User: What surface does this 88-residue minibinder cover on its target, a GIY-YIG domain-containing protein from Candidatus Peregrinibacteria?

Target: MLLRKSSCVSIKIAEMTDKKASIQGIYFIRNAKTGEMYVGSAKNIQKRLSAHIIDLVSGTHINPLLQESWEKFGPTSFAFGILEIVHAIEELSDKEISWIVKLDAVNNGFNVKSNQHKFRTHIKINPDTHWELEELELGSMNSTLANLLKYYRKHH

Starting binder: DKKFKKILRKQLSKIFSQFNFDLSDEEIDEEAKKIVKKAKKKIGGNKKKTLKIVKKILKAFRHFLKNFEYYGSSLFEELEEEEEEEEE

Folding the sequences together gives this model.
Amino acid sequence: MLLRKSSCVSIKIAEMTDKKASIQGIYFIRNAKTGEMYVGSAKNIQKRLSAHIIDLVSGTHINPLLQESWEKFGPTSFAFGILEIVHAIEELSDKEISWIVKLDAVNNGFNVKSNQHKFRTHIKINPDTHWELEELELGSMNSTLANLLKYYRKHH
Amino acid sequence: DKKFKKILRKQLSKIFSQFNFDLSDEEIDEEAKKIVKKAKKKIGGNKKKTLKIVKKILKAFRHFLKNFEYYGSSLFEELEEEEEEEEE
Repeated sequence: MLLRKSSCVSIKIAEMTDKKASIQGIYFIRNAKTGEMYVGSAKNIQKRLSAHIIDLVSGTHINPLLQESWEKFGPTSFAFGILEIVHAIEELSDKEISWIVKLDAVNNGFNVKSNQHKFRTHIKINPDTHWELEELELGSMNSTLANLLKYYRKHH
Repeated sequence: DKKFKKILRKQLSKIFSQFNFDLSDEEIDEEAKKIVKKAKKKIGGNKKKTLKIVKKILKAFRHFLKNFEYYGSSLFEELEEEEEEEEE
């Protein structure tokens, strides 16, 4: 069941448990005027977000969609924050993918497929199955299948 | 260039400390080096234009740290409820 991302509950950073420590987890960058989001993960979210700010203000961010949006709407249209604190480093990648799918950040945001898979393959499925997968509204077909496979492995 | 980086590092340390971002001195120095390097690339080394970019970066840091957000694990369901046609 894919949900639209249109707004988020805000919590001040001072309400997080160890607010002076390095924060490991899943973060976002959101254009509040369009609702488009970038989702990432980091061992040190503060350092990663500061790098994003530096790159965006300098006009040198490697993500052209995010850079273009930043320049079109301006810095005050953007918000940064934490989606989830993740204590186990081995869970970062899975949690990042889960949030990217939940928020549809590839198809309706600034994320590009950021993984180690550089090869693409094709599978053929009948139209009924294709439509059922699209009705899940989990993003791209790749994102949909990845989410379903992760769900299956977790419950079986 | 050395003086400029030192001032920038001091300002970054002050901003991050004010908003409880715990970056080490080495991380702050690395960020200051990135800011100067990228500002020079964009402006071609003009000192006044480089300073202008650095000031914009510091202003952006203050903005985002002041408005920093946190969401919980139930965000998925809250997003669905908030889309209940509140837009006009």

Reply: It covers the target helix running from Gln46 to Ser58 and the neighboring strand around Phe80 and Ile82, which pairs with a binder strand. The structures and all changes in binding are predictions, not measurements.

User: What does the first trial, binder glutamate 69 to glutamine and glutamate 80 to methionine, do?

Reply: Glu69 forms a salt bridge with target Arg30, while Glu80 has no steady partner. The pair is computed to be neutral and is not kept. Gln69 loses the bridge but retains backbone hydrogen bonds to target Phe80 and Ile82, suggesting the bridge is dispensable.

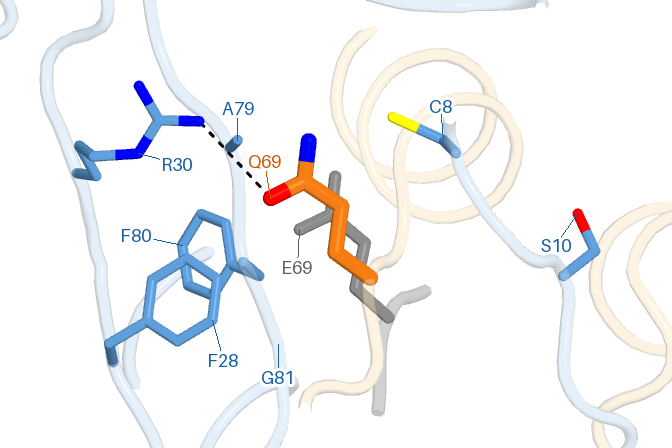
Glutamate 69 to glutamine near target Arg30 and Phe80, with the old side chain gray, the new orange and target residues blue. Throughout, dashed lines are the polar contacts of just the one model drawn; the text goes by what most predictions agree on, which may be fewer bonds.

User: And aspartate 22 to proline with leucine 23 to methionine?

Reply: These loop residues touch target Lys20 and Lys47, respectively. The trial is computed to be favorable and becomes the running best. In a shifted pose, Pro22 meets target Ile13 and both residues engage target Gln46. Proline may help by stiffening the loop.

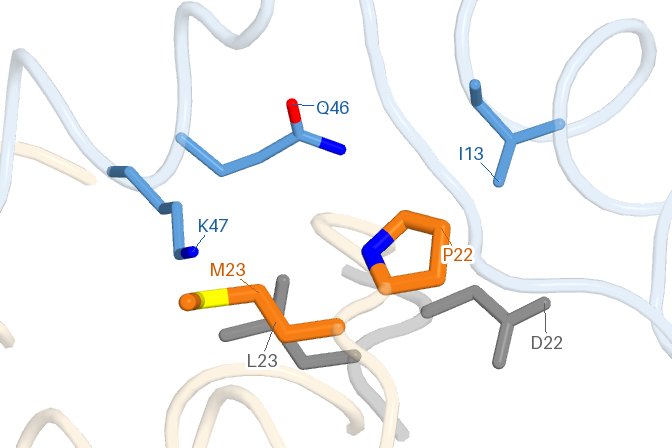
Aspartate 22 to proline and leucine 23 to methionine near target Ile13 and Gln46, with the old binder laid onto the new pose.

User: What about glutamate 31 to lysine and serine 74 to leucine?

Reply: Glu31 hydrogen-bonds to target Ser50, and Ser74 grazes target Met1. This is computed to be unfavorable. The binder cannot be placed reliably, so no contacts explain why.

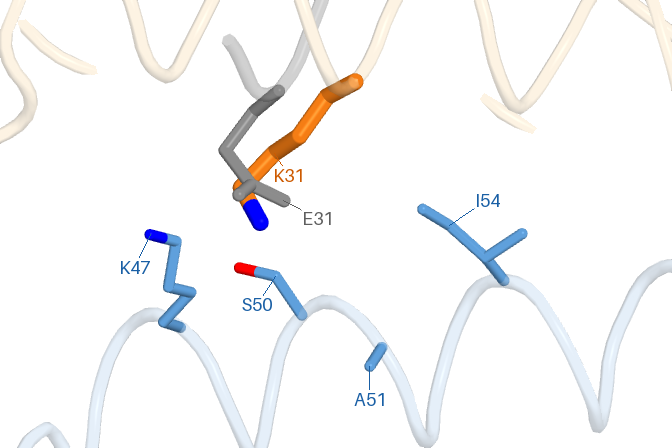
Glutamate 31 to lysine near target Lys47 and Ser50.

User: Lysine 56 to glutamine, histidine 63 to alanine and tyrosine 70 to glutamine?

Reply: Lys56 brushes target Val57, His63 hydrogen-bonds to the target backbone at Pro75 and Phe78, and Tyr70 rests on target Ile82 and Ile85. Together the mutations are computed to be unfavorable. Ala63 loses those bonds and Gln70 that packing, and either loss could matter.

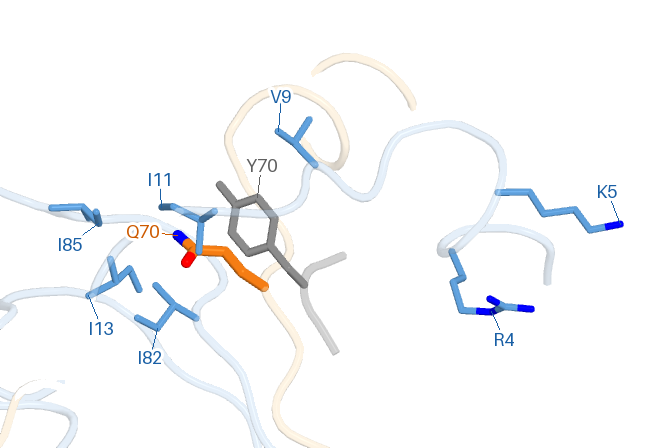
Tyrosine 70 to glutamine near target Ile82 and Ile85.

User: How do isoleucine 35 to alanine, serine 73 to glutamate and glutamate 81 to alanine fare?

Reply: Only Ile35, in the second helix, has a substantial contact, with target Ile54. Binding is computed to be about unchanged, so the running best stays. Ala35 still reaches that residue, so bulk seems optional here.

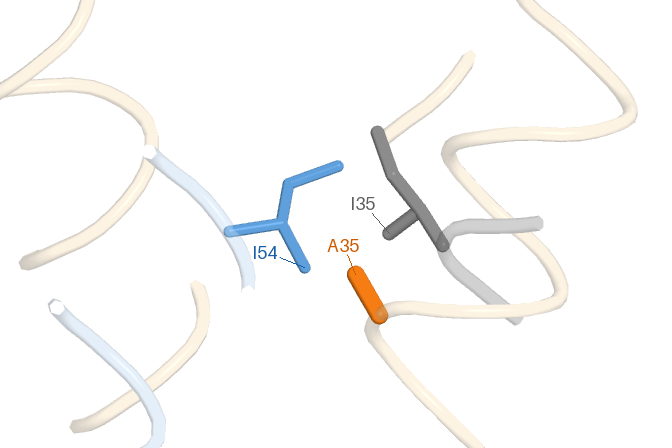
Isoleucine 35 to alanine beside target Ile54.

User: And phenylalanine 21 to tyrosine, phenylalanine 64 to lysine and serine 74 to glutamine?

Reply: Phe21 touches target Gln46 and Leu49, Phe64 nestles among target Leu49, Ile53, Trp70, Phe78 and Phe80, and Ser74 skims target Met1. The set is computed to be strongly unfavorable, leaving no dependable pose. A charge in that hydrophobic patch is a likely cause, though not isolated.

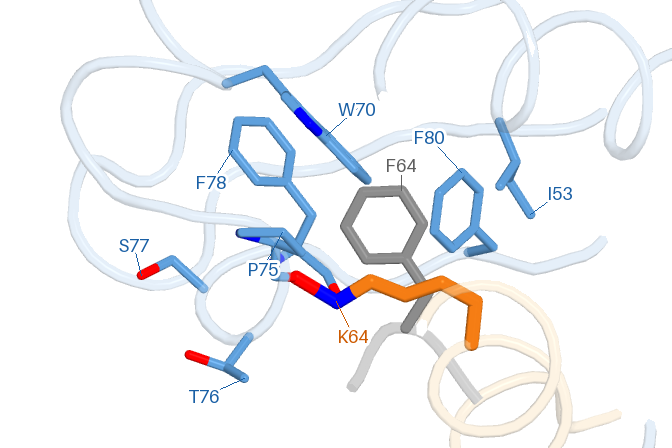
Phenylalanine 64 to lysine near target Ile53, Trp70 and Phe80.

User: What of phenylalanine 61 to glutamine with glutamate 81 to aspartate?

Reply: Phe61, in the third helix, lies against target Ser50 and Ile53, while Glu81 hardly reaches target Met1. The result is computed to be unfavorable. The placement is uncertain, but polar glutamine probably covers the target helix poorly.

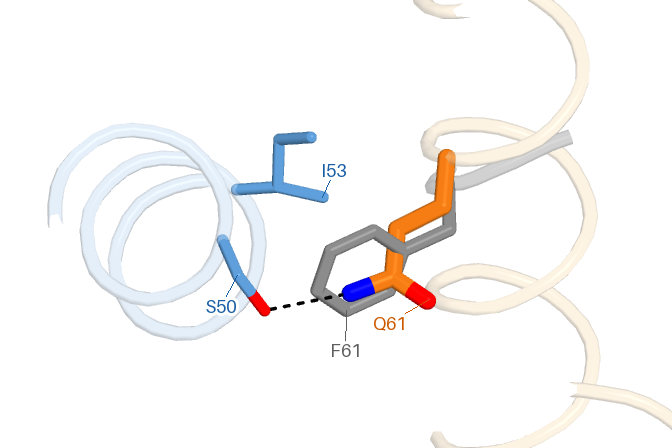
Phenylalanine 61 to glutamine near target Ser50 and Ile53.

User: Glutamate 27 to aspartate and glutamate 77 to aspartate?

Reply: Glu27 contacts target Asn44 and Lys47, and Glu77 touches target Met1. Shortening both is computed to be favorable, giving a new running best. Asp27 forms a salt bridge with target Lys47 and Asp77 with target Lys102, so the shorter acids may position their charges better.

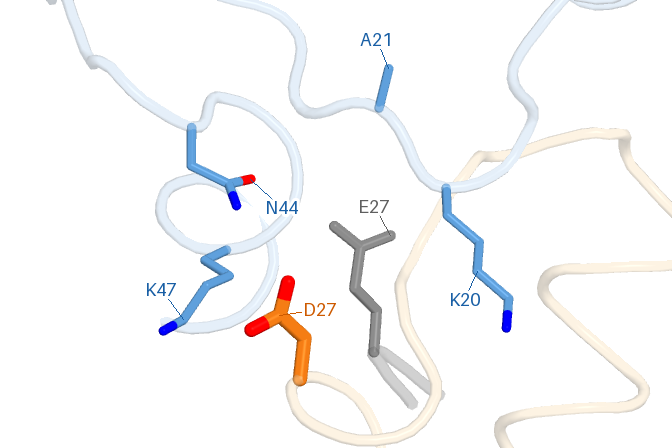
Glutamate 27 to aspartate near target Asn44 and Lys47.

User: What happens with methionine 23 to tyrosine, glutamate 30 to lysine and histidine 63 to tyrosine?

Reply: Met23 touches target Gln46, Glu30 pairs with target Lys47, and His63 bonds to the target backbone. This combination is computed to be unfavorable. Tyr23 moves onto target Lys47, which loses its bridges to binder positions 27 and 30, plausibly a cost. Tyr63 bonds to target Thr76 instead of Pro75 and Phe78.

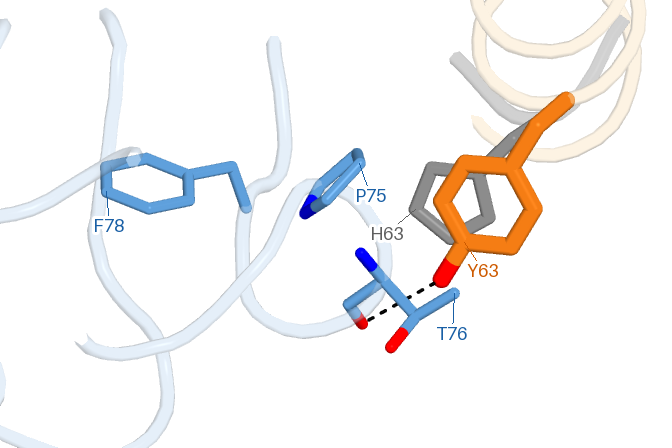
Histidine 63 to tyrosine near target Pro75, Thr76 and Phe78.

User: And methionine 23 to leucine, serine 24 to aspartate and glutamate 83 to tryptophan?

Reply: Met23 lies on target Gln46, Ser24 grazes target Lys20, and Glu83 has no lasting contact. These are computed to be unfavorable. Leu23 keeps its partner, but binder Pro22 leaves target Ile13 and binder Phe68 leaves target Leu49, which may explain the decline.

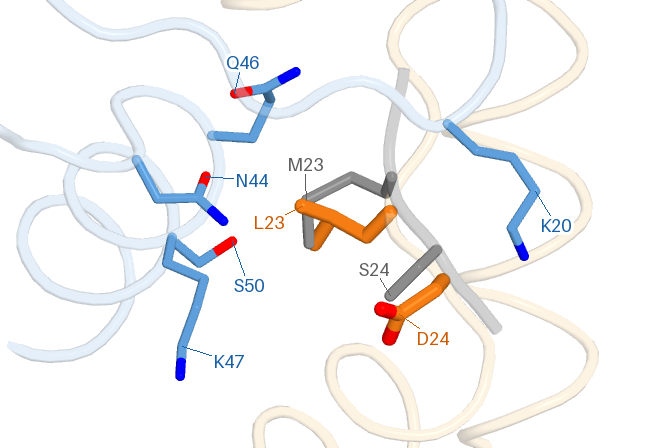
Methionine 23 to leucine and serine 24 to aspartate near target Lys20 and Gln46.

User: Alanine 60 to lysine with leucine 79 to methionine?

Reply: Ala60 lightly touches target Ile53 and Val57, as Leu79 does target Leu3. The trial is computed to be strongly unfavorable. No reliable pose emerges, perhaps because lysine is too long and charged for that nonpolar spot.

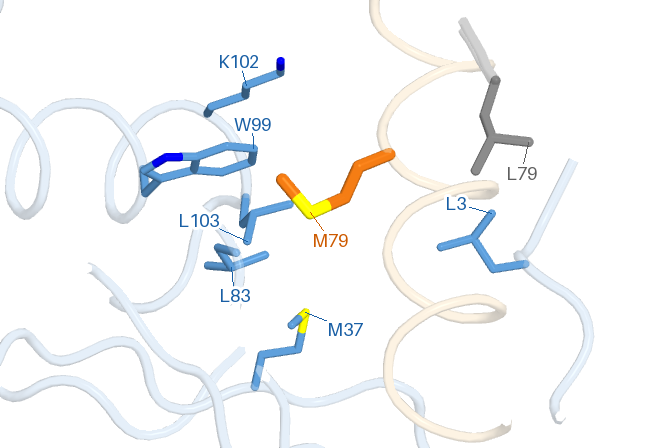
Leucine 79 to methionine near target Leu3 and Trp99, with the variant laid onto the earlier pose.

User: How about phenylalanine 68 to proline and phenylalanine 76 to alanine?

Reply: Phe68 contacts target Val9, Leu49 and Phe80 through Ile82, while Phe76 covers target Leu83 and Trp99. Replacing both is computed to be unfavorable. Pro68 only skims the target and Ala76 loses steady contact, pointing to lost hydrophobic packing.

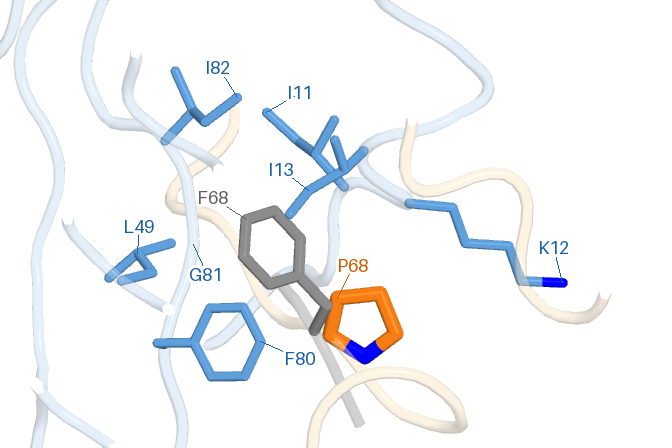
Phenylalanine 68 to proline near target Ile13, Leu49 and Phe80.

User: And phenylalanine 68 to methionine alone?

Reply: The ring starts with those same contacts. This mutation is computed to be favorable and joins the running best. Met68 keeps only target Phe80, but binder Phe21 gains target Leu49 and binder Tyr70 trades target Ile85 for Ile13. A flexible side chain may let its neighbors settle.

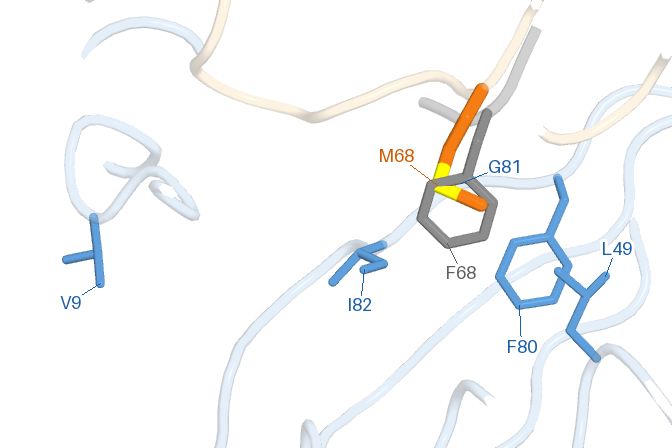
Phenylalanine 68 to methionine near target Leu49 and Phe80.

User: What about aspartate 25 to glutamate, phenylalanine 61 to tryptophan and glutamate 78 to glycine?

Reply: Phe61 sits on target Ser50 and Ile53, and neither acid has a steady partner. The trio is computed to be favorable and is carried forward. Trp61 also reaches target Leu49, and Gly78 brushes target Arg4. The broader ring may contribute.

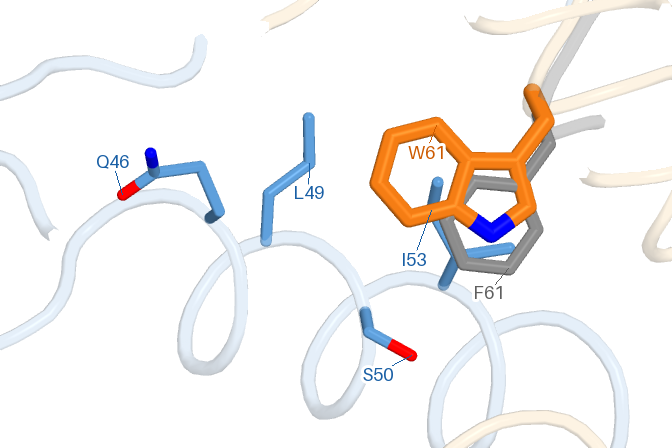
Phenylalanine 61 to tryptophan near target Leu49, Ser50 and Ile53.

User: Asparagine 20 to glycine?

Reply: Asn20 makes glancing contact with target Ser10, Ile11 and Ala14. Glycine is computed to be unfavorable. It grazes only target Ser10, a small change that explains little, though the loop may become floppier.

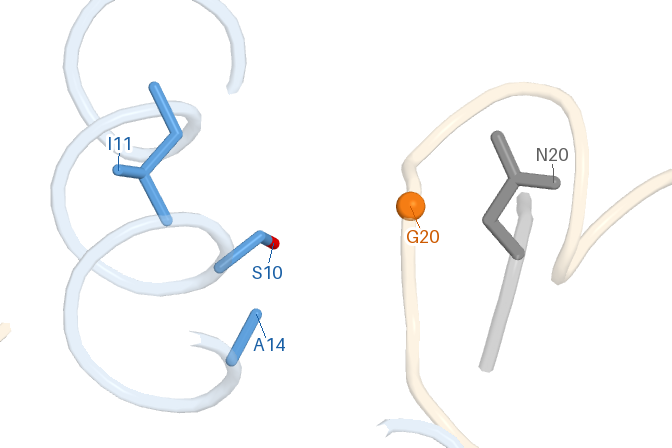
Asparagine 20 to glycine near target Ser10, Ile11 and Ala14.

User: How do glutamate 31 to threonine, tryptophan 61 to phenylalanine and phenylalanine 64 to methionine fare?

Reply: Glu31 bonds to target Ser50, Trp61 lies on the target helix, and Phe64 fills the hydrophobic patch. Jointly the mutations are computed to be favorable, making a new running best. The pose shifts, with Thr31 barely engaged, Phe61 reaching target Ile54, and Met64 holding target Leu49, Ile53 and Phe80. Binder Phe21 gains target Ile23 and binder Asp27 bonds to target Asn44, so the benefit may lie in the overall fit.

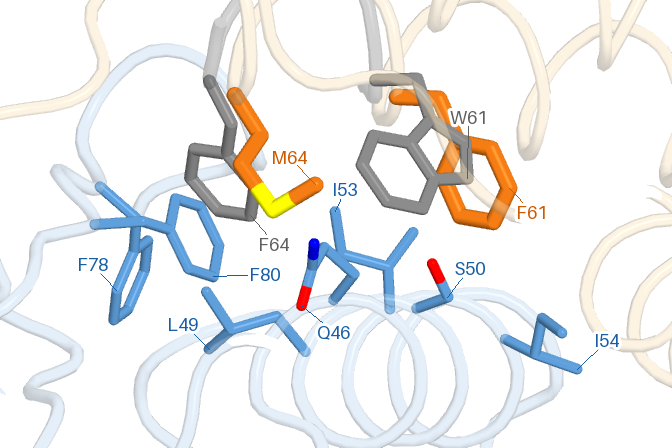
Phenylalanine 64 to methionine and tryptophan 61 to phenylalanine near target Leu49, Ile53 and Phe80.

User: And threonine 31 to glycine, lysine 42 to isoleucine and glutamate 69 to asparagine?

Reply: Thr31 skims the target helix, Lys42 bonds to the backbone of target Ser58, and Glu69 pairs with target Arg30. This set is computed to be strongly unfavorable. Those interactions vanish as the pose shifts, though Asn69 keeps the strand pairing and bonds to target Ser10. The lost Lys42 bond or a helix loosened by glycine could be responsible.

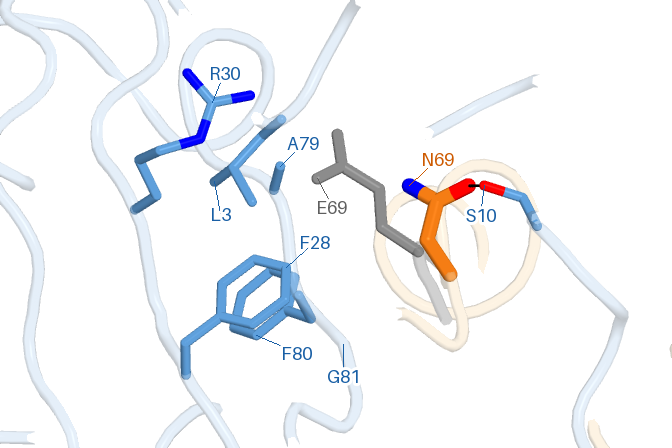
Glutamate 69 to asparagine near target Ser10 and Arg30.

User: Lysine 34 to aspartate with isoleucine 35 to alanine?

Reply: Both touch target Ile54, and Lys34 also forms a salt bridge with target Asp55. The pair is computed to be unfavorable. Both still reach Ile54, but Asp34 puts a like charge beside target Asp55. Repulsion is the likelier cause, since Ala35 was tolerated earlier.

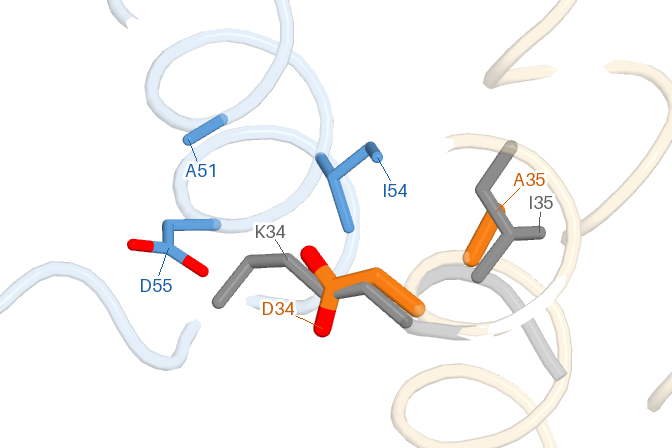
Lysine 34 to aspartate and isoleucine 35 to alanine near target Ile54 and Asp55.

User: Which design is best overall, and what does this target want?

Reply: The design that introduced Thr31 and Met64 is best, and is predicted to bind far better than the start: DKKFKKILRKQLSKIFSQFNFPMSEEDIDETAKKIVKKAKKKIGGNKKKTLKIVKKILKAFRHMLKNMEYYGSSLFDGLEEEEEEEEE

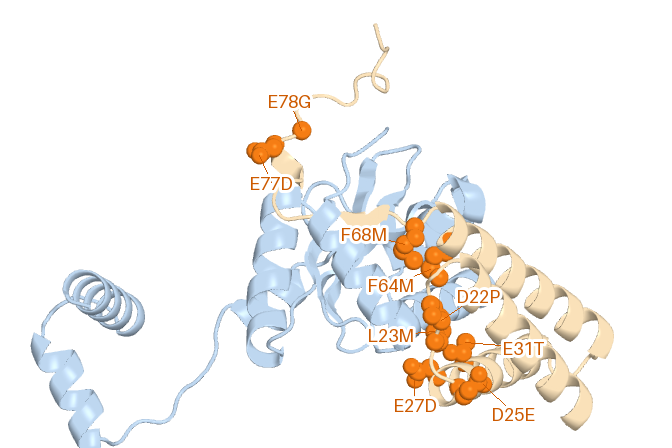
The whole final complex, with the target pale blue, the binder pale orange and side chains that differ from the start as orange spheres.

The predictions favor a hydrophobic center over target Leu49, Ile53 and Phe80, with an aromatic ring at binder position 61 and flexible methionines at 64 and 68. Beside it, they favor keeping binder His63 bonded to the target backbone and binder strand 69 to 71 paired with target Phe80 and Ile82, with Tyr70 adding packing. The binder loop does best with Phe21, Pro22 and Met23 near target Gln46.

Around the rim, they favor binder acids at 27 and 30 facing target Lys47, lysines at 34 and 38 facing target Asp55, and Lys42 reaching target Ser58. They disfavor lysine at binder position 60 or 64, glutamine at 61, proline at 68, an acid at 34 and glycine at 20, although all but that glycine came with other mutations.